# Designing a minibinder for an ESAT-6-like protein

The target is an ESAT-6-like protein from Bacillota.

Target sequence: MAYFQVTSSDLRSKAGRLSDLNSQFKARASQLGEQETSLCSMWEGQAKDAFHQAFLRDRQQMDAFILLIERYIQALLEIANRYEQAENRNREIAAARKY

Starting binder: SEEAMKKVRRELKQEFVNYAEKVVEVAFEALELVFNPKEEAKEAPKVIKKVQNIKKKPGDEGAEEADEVLEELGELIEKLYERLKKEQKEAENN

The two are predicted to dock like this:
């Protein structure tokens, strides 16, 4: 009984932690992107273009990782839902027993 | 302002490394709640240790090594996700 309920709650806590970490990084990456854009507006030449393209490639790879984590979060939440449903069913069975 | 651009890119990689270390630890802890991840228990600590060592390296050296570990981080998370989906499917049948 307590094991199933604690596991569902712990899974939701882990999913929430992952979601917060994703949101915090996205916000920081956006701030750095604004700084990069401002620097690009003040600098001209082929060297600037090379740095800009490298920054965009880094962001693209990081965004792909973020999307992977978002899928992982959804899988965790689906499992947490199933554990909660199973625990509720077990509670109902136990409550129906004659003692 | 080449130095300023290098600094912004380095900061982005440092932020990602800090974020990714925390994410991998939490993702692995969550996996442990679902099942016994024997194979993943061998791989995840290795990648986390690489990330921790990169965090300790000075400036551009640490940022450059972050590129190399980014693919490993993605591959690790994909393996954890596939394992999670497999356990989810098995739970459906029971």
């Amino acid at each position: 009984m307590a094991y199933f309920q604690v596991t569902s709650s712990d899974l939701r806590s882990k999913a929430g932690r992952l979601s917060d970490l994703n949101s915090q990084f996205k916000a920081r990456a956006s701030q750095l992107g604004e700084q990069e854009t401002s620097l690009c507006s003040m600098w001209e030449g082929q060297a600037k273009d090379a740095f800009h393209q490298a920054f965009l490639r880094d962001r693209q790879q990081m965004d792909a990782f973020i999307l992977l984590i978002e899928r992982y979060i959804q899988a965790l939440l689906e499992i947490a839902n199933r554990y909660e449903q199973a625990e509720n069913r077990n509670r109902e069975i136990a409550a129906a027993r004659k003692y | 302002s080449e130095e300023a651009m290098k600094k912004v890119r380095r900061e982005l990689k440092q932020e990602f490394v800090n974020y990714a270390e925390k994410v991998v630890e939490v993702a692995f802890e969550a996996l442990e709640l679902v099942f016994n991840p024997k194979e993943e228990a061998k791989e995840a600590p290795k990648v986390i240790k690489k990330v921790q060592n990169i965090k300790k390296k000075p400036g551009d050296e640490g940022a450059e090594e972050a590129d190399e570990v980014l693919e490993e981080l993605g591959e690790l998370i994909e393996k954890l996700y596939e394992r999670l989906k497999k356990e989810q499917k098995e739970a459906e049948n029971n």

All structures and binding effects here are computed predictions that only experiments could confirm.

## 1. K13A+E78L

Binder K13 grazes target D58 and M62, while binder E78 rests against target L68. How does K13A+E78L compare with the starting design?

It is predicted to bind about as well. A13 only brushes target M62, and L78 target L68, suggesting that neither original side chain contributes much. The starting design remains the current lead.

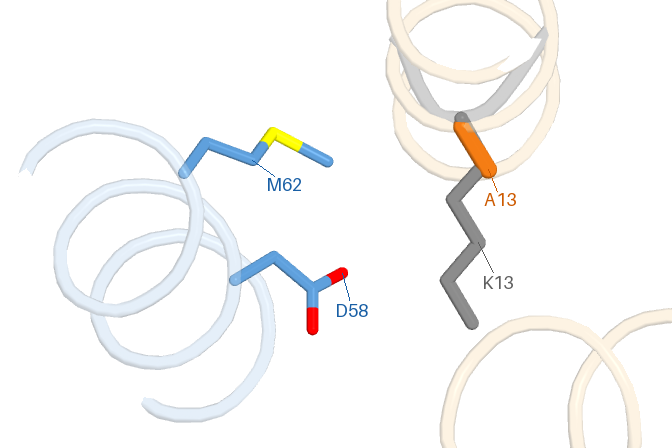
K13A beside target D58 and M62, with the old side chain gray, the new one orange and target residues blue. Each close-up shows one of several predicted models, with close polar atoms joined by dashes; the text follows the consensus of the predictions, so the two can differ.

## 2. K13R+E78K

Take the same two lightly engaged binder positions. After K13R+E78K, does binding go down?

No, predicted binding stays level, and the lead is unchanged. R13 forms a salt bridge with target D58, while K78 has no steady partner. An exposed charge pair may earn little because water competes for both charges.

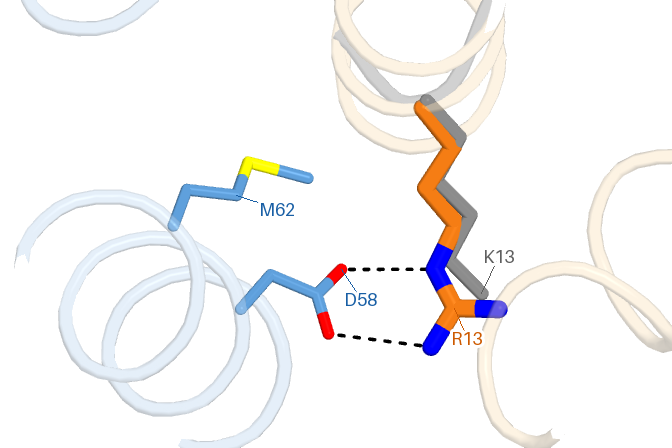
K13R near target D58 and M62.

## 3. V8N+L33M

Binder V8 touches target L32, E36 and F55. At the other end of helix 1, binder L33 meets target D10, L11 and K14. Does V8N+L33M reduce binding?

No, modelled binding holds, though neither substitution is kept. N8 hydrogen-bonds to target Q35, E36 and the L32 backbone, and M33 adds target V6 to leucine's partners. These gains may offset the lost contact with target F55.

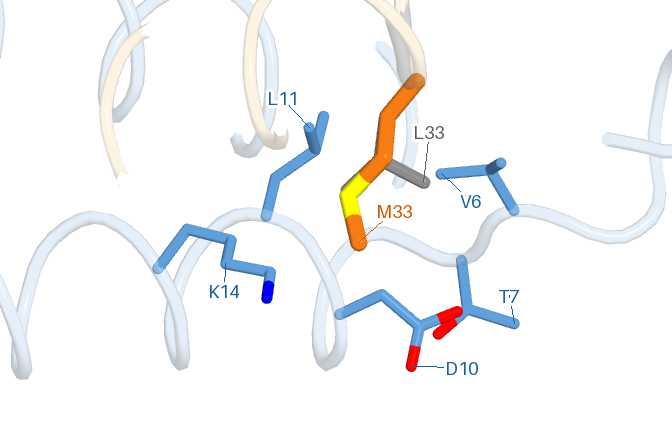
L33M among target V6, T7, D10, L11 and K14.

## 4. E2R+F28Y

Binder E2 lies against target W43 and F51, and binder F28 skims target Y72. Should E2R+F28Y count as a gain in binding?

No, the prediction is neutral, so the lead stands. R2 retains target W43, and Y28 still only skims target Y72. Binder E92 loses its salt bridge to target R82, which suggests that this bridge is dispensable.

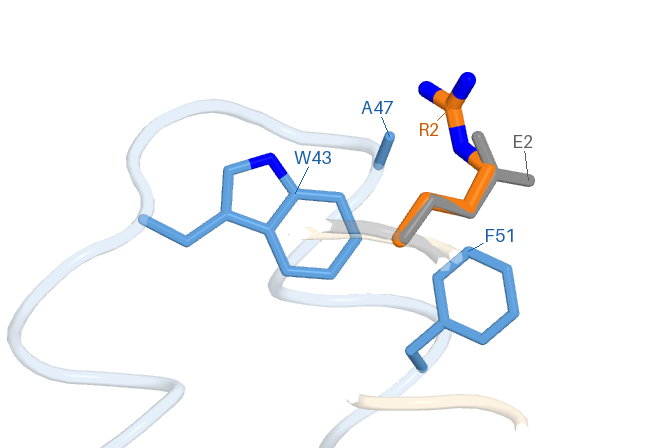
E2R near target W43, A47 and F51.

## 5. E78K+Y81L

On binder helix 3, E78 contacts target L68, and Y81 covers target R71, Y72 and A75. How does E78K+Y81L compare with the current lead?

Computed binding is much the same, and the variant is set aside. K78 touches target L68, while L81 keeps target R71 and Y72. Leucine seems to supply enough nonpolar surface without a ring.

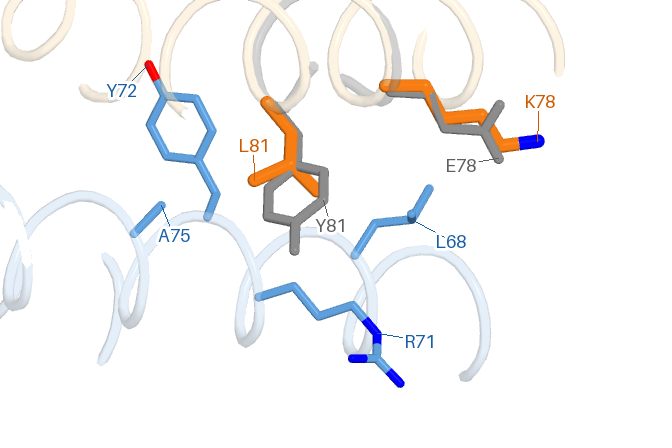
E78K+Y81L beside target L68, R71, Y72 and A75.

## 6. A91D

Binder A91 sits just within reach of target R82. Does binding fall with A91D?

No, it is expected to stay level, leaving the lead in place. Aspartate could pair with arginine, but D91 makes only glancing contact. The opposite charges are probably too poorly placed to help.

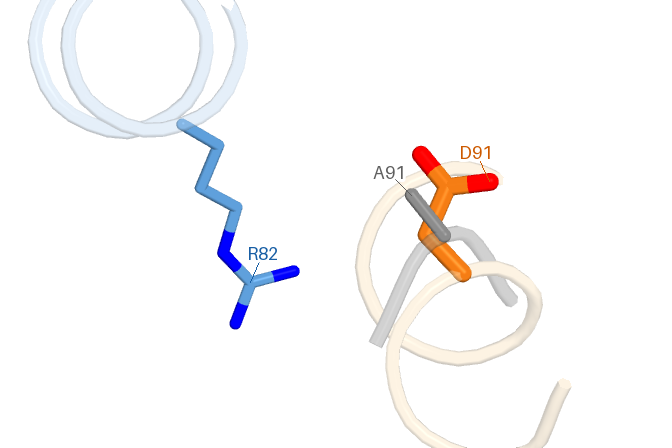
A91D near target R82.

## 7. E43Q+Y81L

Binder E43, on helix 2, has no steady target contact, whereas binder Y81 meets target R71, Y72 and A75. Does E43Q+Y81L weaken binding?

No, predicted binding holds, and the lead stays. Q43 remains off the interface, and L81 again gives up only target A75, apparently a minor contact.

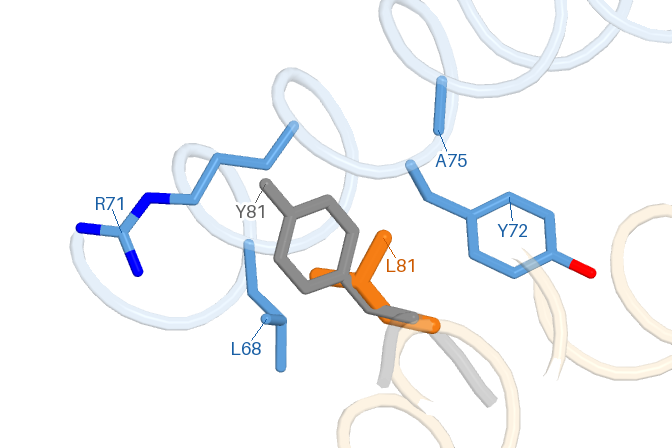
Y81L with target L68, R71, Y72 and A75.

## 8. A44I+Y81W

Binder A44, also on helix 2, lacks a target partner, and binder Y81 lies on target R71, Y72 and A75. Is A44I+Y81W a gain-of-binding variant?

Yes, it gains predicted binding and becomes the current lead. The contacts do not explain why: I44 makes no steady one, and W81 touches just target R71 and Y72. The broader ring may cover them better, or isoleucine may firm up the binder's fold, but neither substitution can take sole credit.

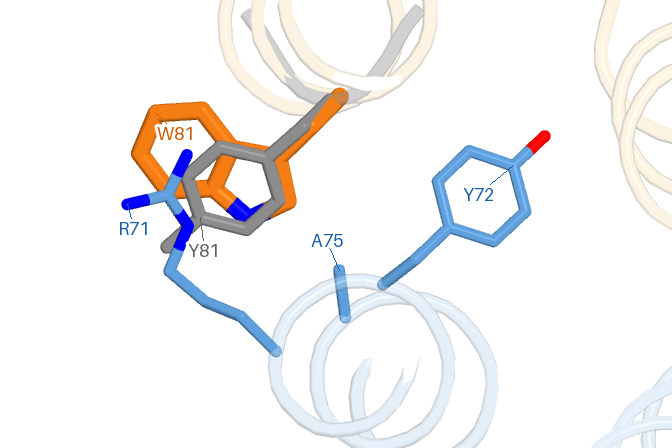
Y81W beside target R71, Y72 and A75.

## 9. E15H+A27L

Binder E15 touches target F25 and forms a salt bridge with target R28. Binder A27 nestles against target Y72, hydrogen-bonding to it through the backbone. How does E15H+A27L compare with the current lead?

It is predicted to bind more weakly and is dropped. H15 replaces the salt bridge with a hydrogen bond, while L27 touches target Y72 without the backbone bond. Lost charge pairing, crowding by leucine, or both could be responsible.

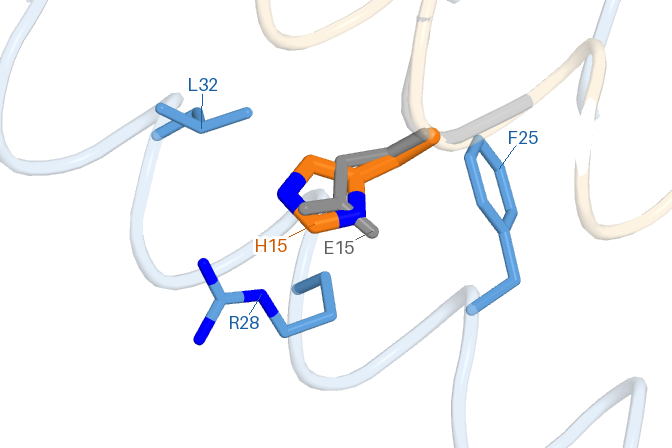
E15H near target F25, R28 and L32.

## 10. I48M+V51M

Binder I48 and V51 sit on helix 2 without steady target contacts. Does binding go down after I48M+V51M?

No, computed binding goes up, and both substitutions join the current lead. Neither methionine steadily touches the target, so the contacts offer no explanation. Possibly methionine, which suits helices better than the beta-branched residues it replaces, helps the bundle settle.

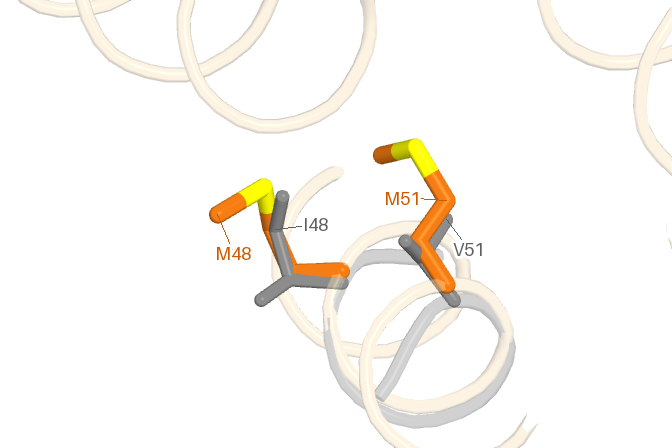
I48M+V51M, with no target residue close enough to be drawn.

## 11. I77L

Binder I77, on helix 3, fits against a hydrophobic patch formed by target F65, L68 and I69. Does I77L reduce binding?

Yes, modelled binding falls, so isoleucine stays. L77 keeps target F65 but trades the other two for target Y72, which loses its hydrogen bond to binder A27 and its contact with binder L80. Since leucine and isoleucine are the same size, branching is the likely cause.

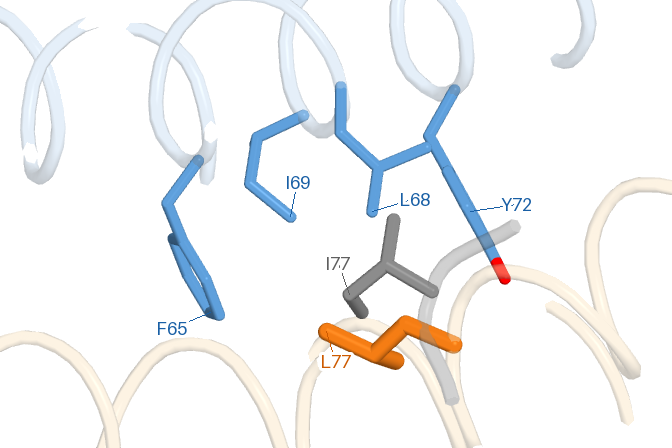
I77L among target F65, L68, I69 and Y72.

## 12. K13R+W81L

In the current lead, binder K13 forms a salt bridge with target D58, and binder W81 rests on target R71 and Y72. Should K13R+W81L be considered a gain?

No, its predicted effect is neutral, and it is not adopted. R13 loses the bridge, while L81 keeps both of tryptophan's partners. This cautions against attributing the gain in variant 8 to tryptophan alone.

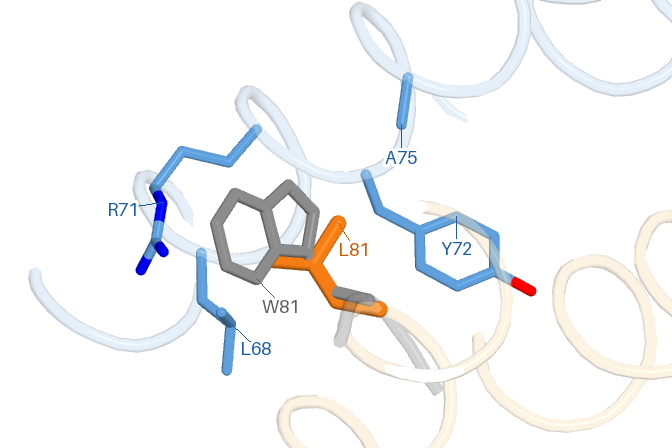
W81L beside target L68, R71, Y72 and A75.

## 13. L12H+L33N

Binder L12 is surrounded by target F25, A29, L32, F55, R59 and M62, while binder L33 meets target D10, L11 and K14. How does L12H+L33N compare with the current lead?

It is predicted to bind far more weakly and is discarded. The binder shifts: H12 touches only target M42, and N33 moves to target K14, R17 and L18. Polar side chains probably cannot replace leucine's hydrophobic packing, although the two effects cannot be separated.

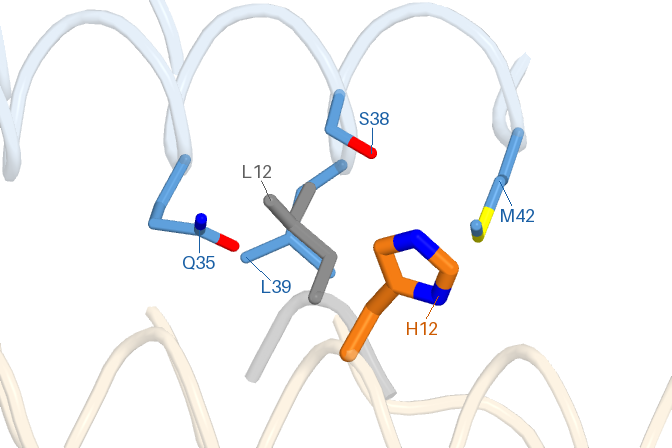
L12H near target Q35, S38, L39 and M42, with the old binder laid onto the new pose.

## 14. L12W+A27W

Binder L12 occupies that same largely nonpolar pocket, and binder A27 sits against target Y72. Does binding drop with L12W+A27W?

Yes, predicted binding drops, and the lead is retained. W12 keeps only target L32 and F55, and W27 loses the backbone hydrogen bond to target Y72. Either ring may be too bulky, so hydrophobicity alone seems insufficient.

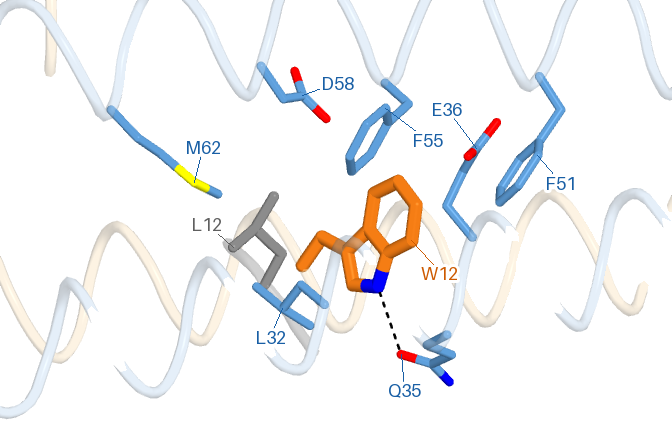
L12W with target residues including L32, F51, F55 and M62.

## 15. Q88H

Binder Q88, late in helix 3, hydrogen-bonds to target E78 and touches target I79. Does Q88H reduce binding?

No, computed binding holds, and the lead is unchanged. H88 loses the hydrogen bond but lies against target I79 and R82, perhaps an even trade.

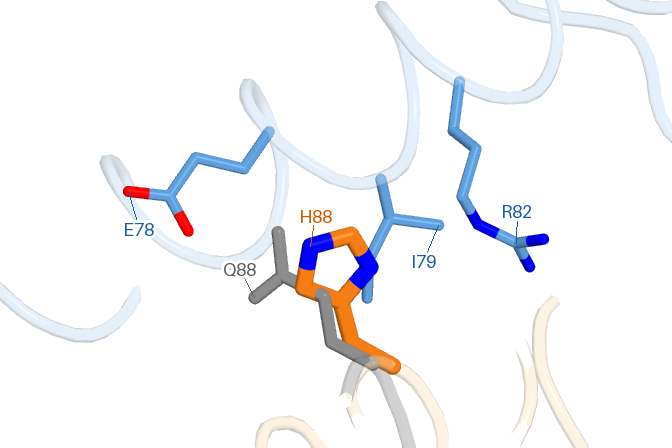
Q88H near target E78, I79 and R82.

## 16. R9V+G74Q

Binder R9 runs along target A54 and F55 and pairs with target D58. Binder G74 scarcely reaches target F65 and L68. Does R9V+G74Q count as a gain?

No, it is neutral in the prediction and is left behind. V9 keeps only target F55, while Q74 contacts target F65 and L68 and hydrogen-bonds to the target's Q61 backbone. A loss and a gain may cancel, or both may be small.

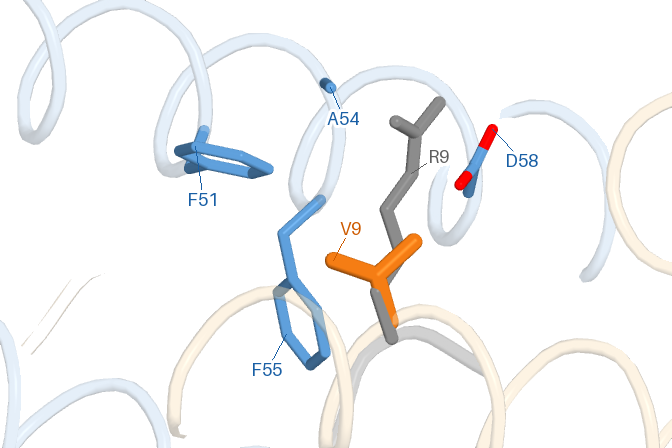
R9V beside target F51, A54, F55 and D58.

## 17. K55M

Binder K55, on helix 2, has no steady target contact. How does K55M compare with the current lead?

It is predicted to bind more tightly and takes the lead. M55 meets target M62, and the pose shifts so that binder I44 reaches target Y72 and binder M48 reaches target F65. The backbone of binder F35 gains a hydrogen bond to target Y83, while binder A27 loses its bond to target Y72 and binder K13 its salt bridge. Replacing a charge with a nonpolar chain plausibly lets helix 2 join the hydrophobic interface.

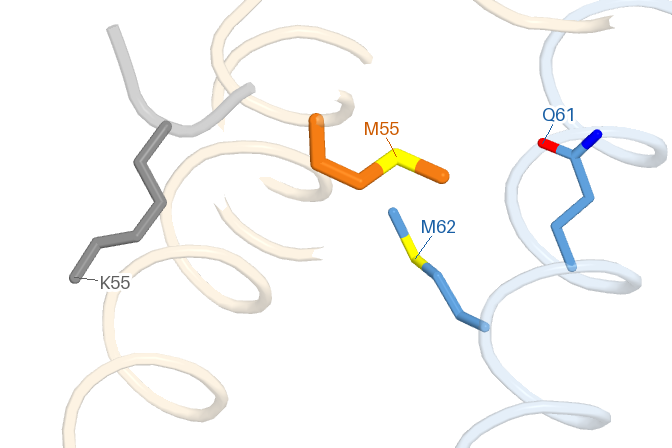
K55M near target Q61 and M62, with the old binder laid onto the new pose.

## What does this target want from a binder?

The best design overall carries A44I+I48M+V51M+K55M+Y81W and is predicted to bind far better than the start, with a confidently modelled interface.

Final binder: SEEAMKKVRRELKQEFVNYAEKVVEVAFEALELVFNPKEEAKEIPKVMKKMQNIMKKPGDEGAEEADEVLEELGELIEKLWERLKKEQKEAENN

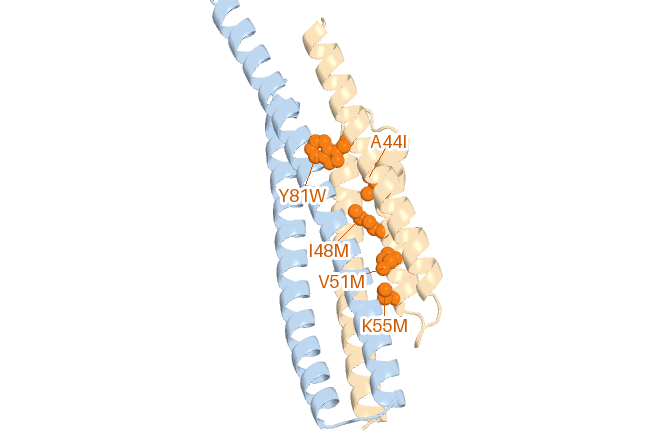
The final complex, with the target pale blue, the binder pale orange and side chains that differ from the start as orange spheres.

The predictions favor a long hydrophobic face with well-fitted side chains. On binder helix 1, L12, F16, Y19 and V23 cover the target stripe that includes L21, F25, F55, M62 and F65. On helix 2, they favor nonpolar I44, M48, M51 and M55, facing the target from Q61 to Y72, though only K55M is tested alone. On helix 3, they prefer isoleucine to leucine at 77, at least before the pose shifts, and accept an aromatic residue or leucine at 81.

Paired substitutions suggest, less firmly, keeping leucine at binder position 12, glutamate at 15 opposite target R28, a small residue at 27, and leucine or methionine at 33. They argue against polar residues at 12 and 33 and added bulk at 12 and 27. Charge changes at binder positions 2, 13, 78 and 91 bring no predicted gain, whereas every improvement includes a nonpolar substitution on helix 2.